Interviewer: The target is a class B sortase from Gemmiger, with this sequence: MAWITIPGTNIDAPVQQYGDNDYYLRRDEKGTEDYHGCLYADYACRMDSAVKVSRNLIFYGHTFTDEDYTGGFEDLHKYRVFEFGQENPYIYVSLADEKLTYQIFSVWVCDANADTDCIQADPDDAAFQQILDKAVAGCAFDYGVDVTTDDHILTLSTCTADPNSRLLVVAKLIDGGGVNVAS

The starting minibinder is: RKRSLDEIIRLYRAAMSLAQDAYDNGDDDFGGFDPDDFDPESFDYSTAEALREASYAIENWMLDLMEDYANQ

Designer: Every structure and binding outcome here is a computational estimate, and none has been measured.

Interviewer: Is the A14R+D28Y design predicted to bind more tightly than the starting one?

Designer: Yes, it is, and it becomes the current lead. Neither position makes steady contact with the target before or after. Binder R13, next to the new arginine, now rests against target T65, but the contacts don't establish why the pair helps.

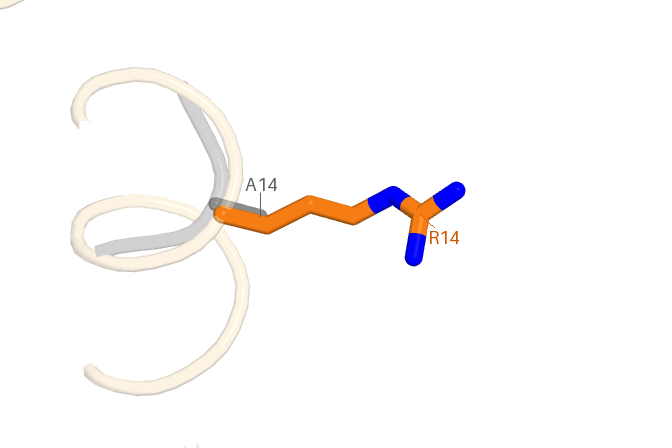
A14R, with no target residue near enough to draw; close-ups show old side chains in gray, new ones in orange and target residues in blue. In every panel, a dashed line is a polar contact in that particular model; a bond that most other predictions lack is treated as absent in the text.

Interviewer: Does E41S damage binding?

Designer: It doesn't; predicted binding improves, so E41S is carried forward. This binder loop position stays off the interface, and binder I9 loses contact with target E74. Neither observation explains the gain.

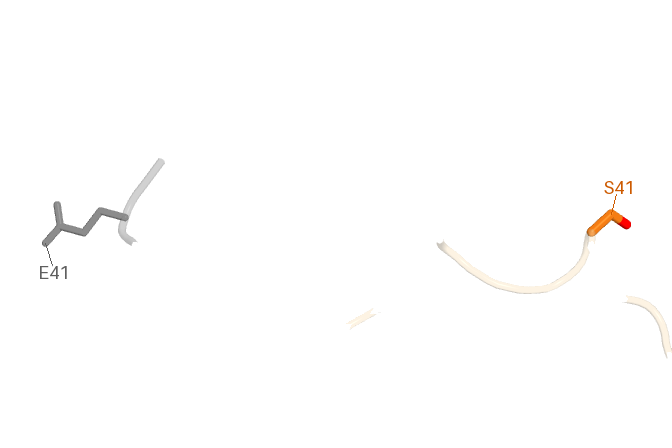
E41S, with the old binder laid onto the new pose and no target residue close by.

Interviewer: Does E59D+A70K improve recognition of the target?

Designer: No, predicted recognition worsens sharply. In the binder's second helix, E59 forms a salt bridge with target R80 and a hydrogen bond to the backbone of target A161. Aspartate, one carbon shorter, keeps only the bridge, so reach may matter. However, the new K70 grazes target E83 while binder R1 loses its salt bridge there, and either mutation could be responsible.

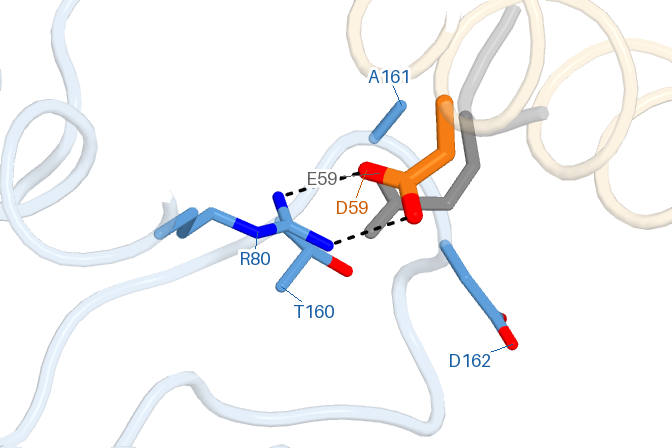
E59D beside target R80, T160, A161 and D162.

Interviewer: Up, down or flat: binding after Y69K?

Designer: Far down, in the prediction. Binder Y69 lies against target V81, whereas lysine finds no steady partner, and the bridge from binder R1 to target E83 also disappears. A broad ring probably covers that nonpolar valine better than a flexible, charged chain.

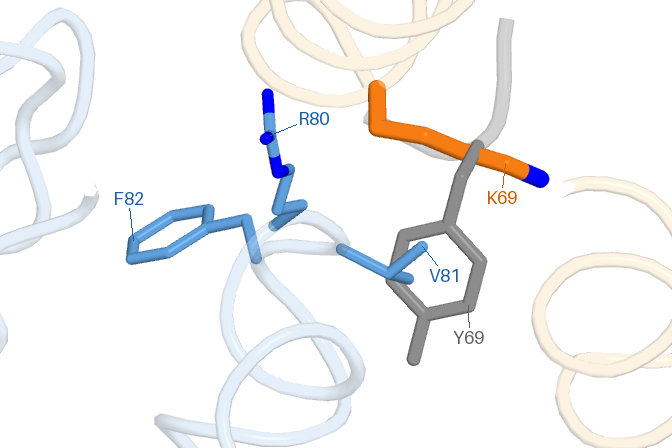
Y69K near target R80, V81 and F82, with the old binder laid onto the new pose.

Interviewer: Would L5F+Y12I+R14Q+S55D bind more tightly than the current lead?

Designer: No; predicted binding is much weaker, and the model cannot place the binder reliably. In the current lead, binder L5 sits against target K78 and F84, Y12 against target H77, T160 and A161, and R14 just brushes target E67. Binder Y12 and S55 both hydrogen-bond to the backbone of target A161. Isoleucine cannot make that bond, and aspartate might be repelled by target D162, but four simultaneous mutations leave the cause open.

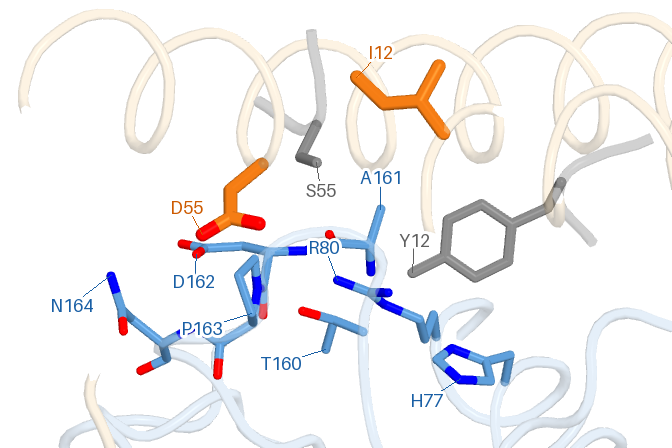
Y12I and S55D, laid onto the earlier pose, near target H77, T160, A161 and D162.

Interviewer: Assess whether R13K+R14K+Y56L+E59L harms binding.

Designer: It does; computed binding suffers. Binder R13 hydrogen-bonds to the backbone of target F64, D66 and Y69. Lysine, lacking arginine's branched head, keeps only the last bond, though it adds a salt bridge to target E74. Binder L59 gives up glutamate's salt bridge and hydrogen bond, while K14 touches target E67 and L56 still touches target D162. The lost polar bonds plausibly outweigh the gains.

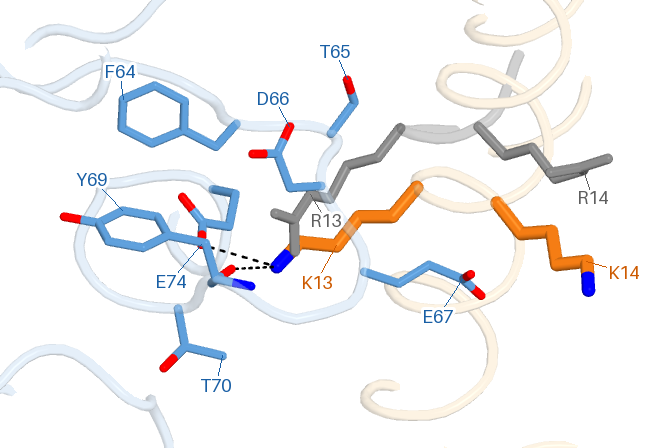
R13K and R14K beside target F64, D66, E67, Y69 and E74.

Interviewer: Is the target recognized better with S17N+M62Y?

Designer: No, recognition is predicted to worsen. Binder N17 keeps serine's contact with target T65 and adds a hydrogen bond. Binder Y62 keeps methionine's contact with target R80 and also reaches target H77, bonding to its backbone. These added contacts don't explain the decline.

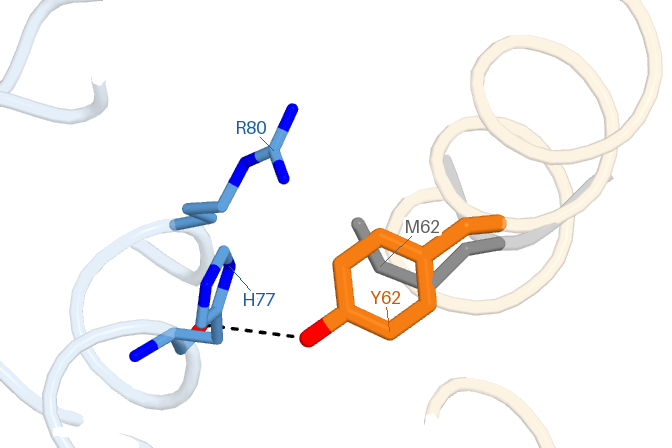
M62Y beside target H77 and R80.

Interviewer: Which way does binding go after L5I+R10H+R52Q+A70G?

Designer: Down, according to the model. Binder I5 retains leucine's contacts and adds target V81, but H10 gives up arginine's salt bridge with target E67. Binder position 52 still only skims target N164, and position 70 loses its faint touch on target V81. The missing bridge could matter, as could putting flexible glycine in a helix.

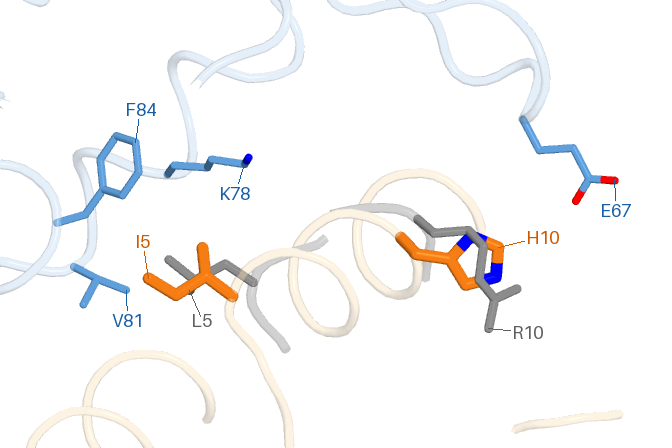
L5I and R10H with target E67, K78, V81 and F84.

Interviewer: Does Y12L alone give a tighter binder?

Designer: No; predicted binding is far weaker, with no dependable docking arrangement. This isolates the importance of binder Y12. Leucine is hydrophobic too, but presumably cannot span target H77, T160 and A161 as the ring does, and it has no hydroxyl to offer the backbone. The same shortcoming could apply to the earlier isoleucine.

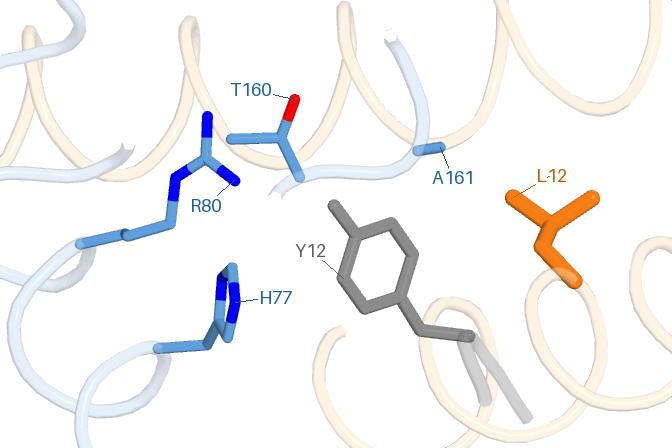
Y12L, laid onto the earlier pose, near target H77, R80, T160 and A161.

Interviewer: Does I9Y+Y56R hurt binding?

Designer: It does, severely, in the prediction. Binder Y9 stays on target H77 but trades target K78 for E74, and R56 turns tyrosine's contact with target D162 into a salt bridge. Meanwhile, binder Y12 loses its hold on target H77 and A161. The bulkier residue one helical turn away may displace it, though neither mutation is tested alone.

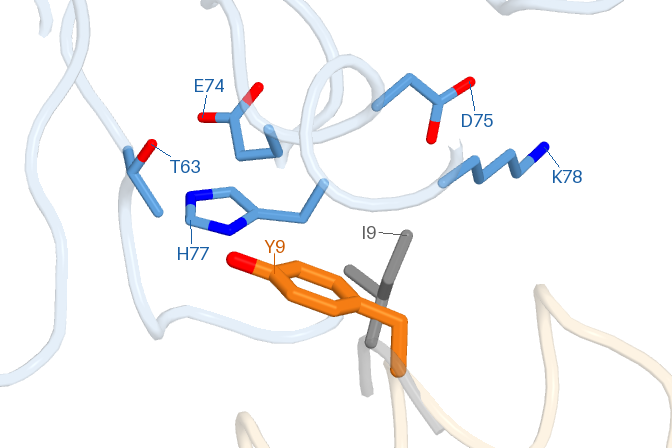
I9Y among target E74, D75, H77 and K78.

Interviewer: Does R10D+S55Y+Y56R+E59M confer better recognition?

Designer: No, computed recognition is much poorer, and the binder's placement is uncertain. Binder R10 and E59 supply the current lead's salt bridges to target E67 and R80. Aspartate would face a like charge at the first, and methionine cannot form the second. The other mutations replace binder residues touching target A161 and D162, so no single cause stands out.

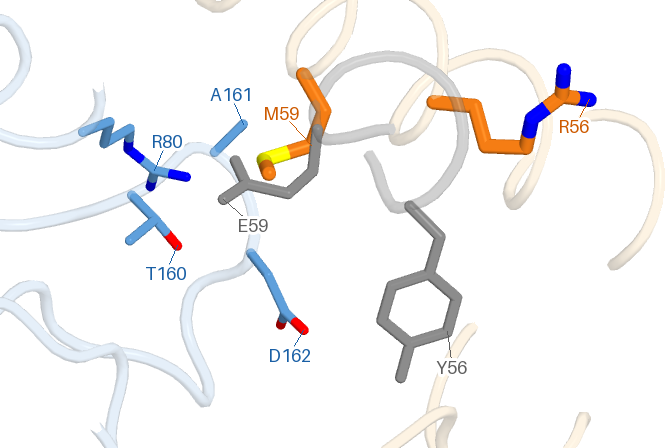
E59M and Y56R with target R80, T160, A161 and D162.

Interviewer: And after S17N+L51Y+R52Q+D68E: up, down or flat?

Designer: Up, as predicted, making this the current lead. Binder N17 again adds a hydrogen bond to target T65. Y51 reaches target P163, which leucine did not steadily touch, and aromatic rings often sit well against proline. Q52 hydrogen-bonds to target D162 and N164, where arginine hardly made contact. Binder position 68 stays off the interface. The gain may come from gripping more of the target's loops, but S17N and R52Q also appear in poorer designs, so the credit belongs to the combination.

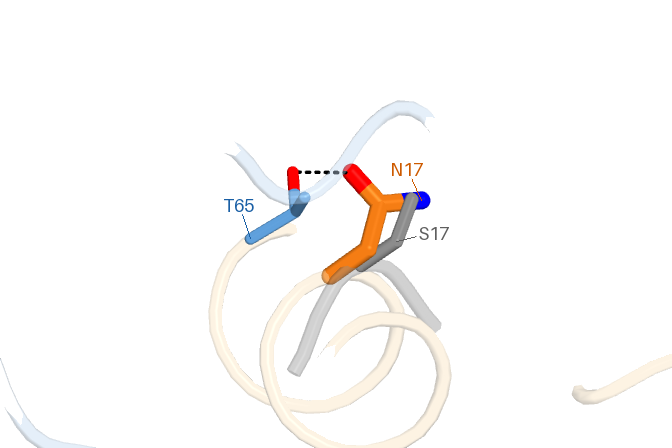
S17N beside target T65.

Interviewer: Does R13S+Y51V+Q52R+Y69I tighten binding?

Designer: No; the model expects far weaker binding. Binder S13 bonds to target T65 but loses arginine's backbone bonds to target F64, D66 and Y69. Binder V51 and I69 no longer hold target P163 and V81, and R52 loses glutamine's hydrogen bonds. These losses probably add up. Isoleucine's lack of contact suggests that position 69 needs more than hydrophobicity.

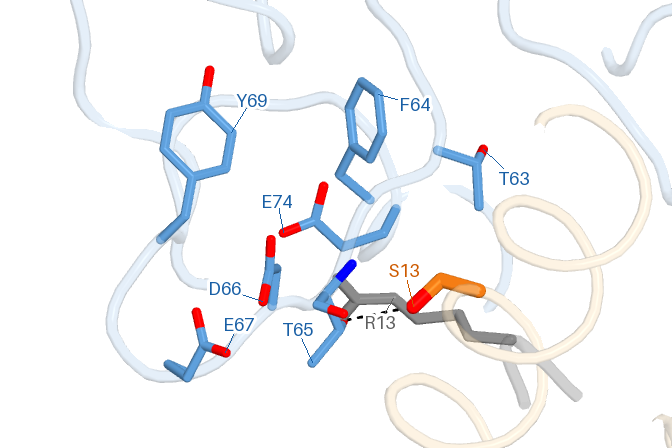
R13S beside target F64, T65, D66, Y69 and E74.

Interviewer: Is M16S+Q52H+M62Q+A70R damaging?

Designer: It is; predicted binding falls steeply, and no trustworthy pose emerges. In the current lead, binder M16 lies between two target loops, touching T63, T65, T160 and A161, and serine would likely leave a gap. Binder Q52's hydrogen bonds and M62's contact with target R80 are also at stake, while A70 is marginal to the interface. Their effects cannot be separated.

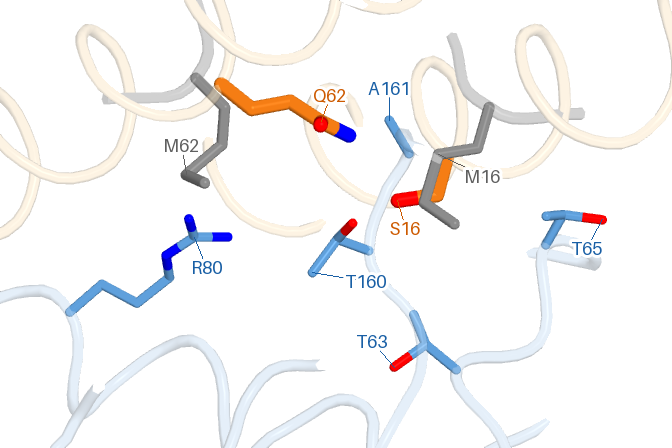
M16S and M62Q, laid onto the earlier pose, near target T63, T65, R80, T160 and A161.

Interviewer: Does P40L improve recognition?

Designer: No; predicted recognition is about the same, and the current lead stays. Neither residue at this binder loop position steadily touches the target. Binder Y56 and L63 gain contacts, while Y12 loses several, including its hydrogen bond. That bond alone may therefore not explain tyrosine's value.

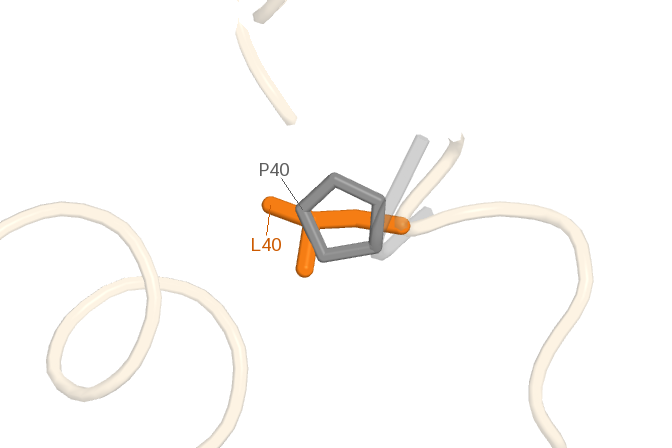
P40L, with the old binder laid onto the new pose and no target residue nearby.

Interviewer: Where does A48E+S55R send binding?

Designer: The prediction is flat, so neither mutation is kept. Binder position 48 remains off the interface. Binder S55 touches target A161 and D162, whereas arginine touches A161 and P163 and bonds to the A161 backbone. Binder Y12 and M16 shed some contacts, perhaps offsetting that gain.

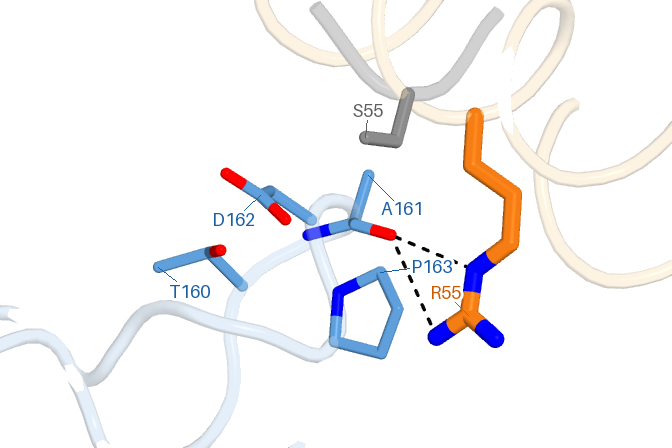
S55R beside target T160, A161, D162 and P163.

Interviewer: Which design is best overall?

Designer: The one carrying A14R+S17N+D28Y+E41S+L51Y+R52Q+D68E, which has a confidently modelled interface and is predicted to bind far better than the start. Its sequence is: RKRSLDEIIRLYRRAMNLAQDAYDNGDYDFGGFDPDDFDPSSFDYSTAEAYQEASYAIENWMLDLMEEYANQ

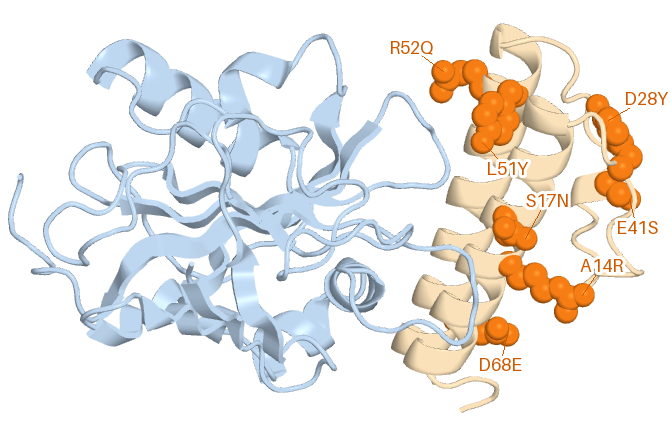
The final complex, with the target pale blue, the binder pale orange and side chains that differ from the start as orange spheres.

Interviewer: What does this target want from a binder?

Designer: The predictions favor two helices that combine nonpolar coverage with bonds to the target's loops. The firmest evidence is for binder tyrosines at 12, against target H77, T160 and A161, and at 69, against target V81.

Combined mutations give less certain support to the rest. On the binder's first helix, the predictions favor compact hydrophobic residues at 5 and 9 by target K78, arginine at 13 for the backbone of target F64, D66 and Y69, and methionine at 16 between the loops. On the second, they favor glutamate at 59 to reach both target R80 and A161, with methionine at 62 against R80. Binder N17, Y51 and Q52 appear useful together at the edges.

The changes to avoid are replacing binder Y12 or Y69 with nonaromatic residues and, more tentatively, shortening 13, 16 or 59, enlarging 9, or removing the positive charge at 10. An added salt bridge or hydrogen bond is no guarantee, since several designs gain one and are still predicted to bind more weakly.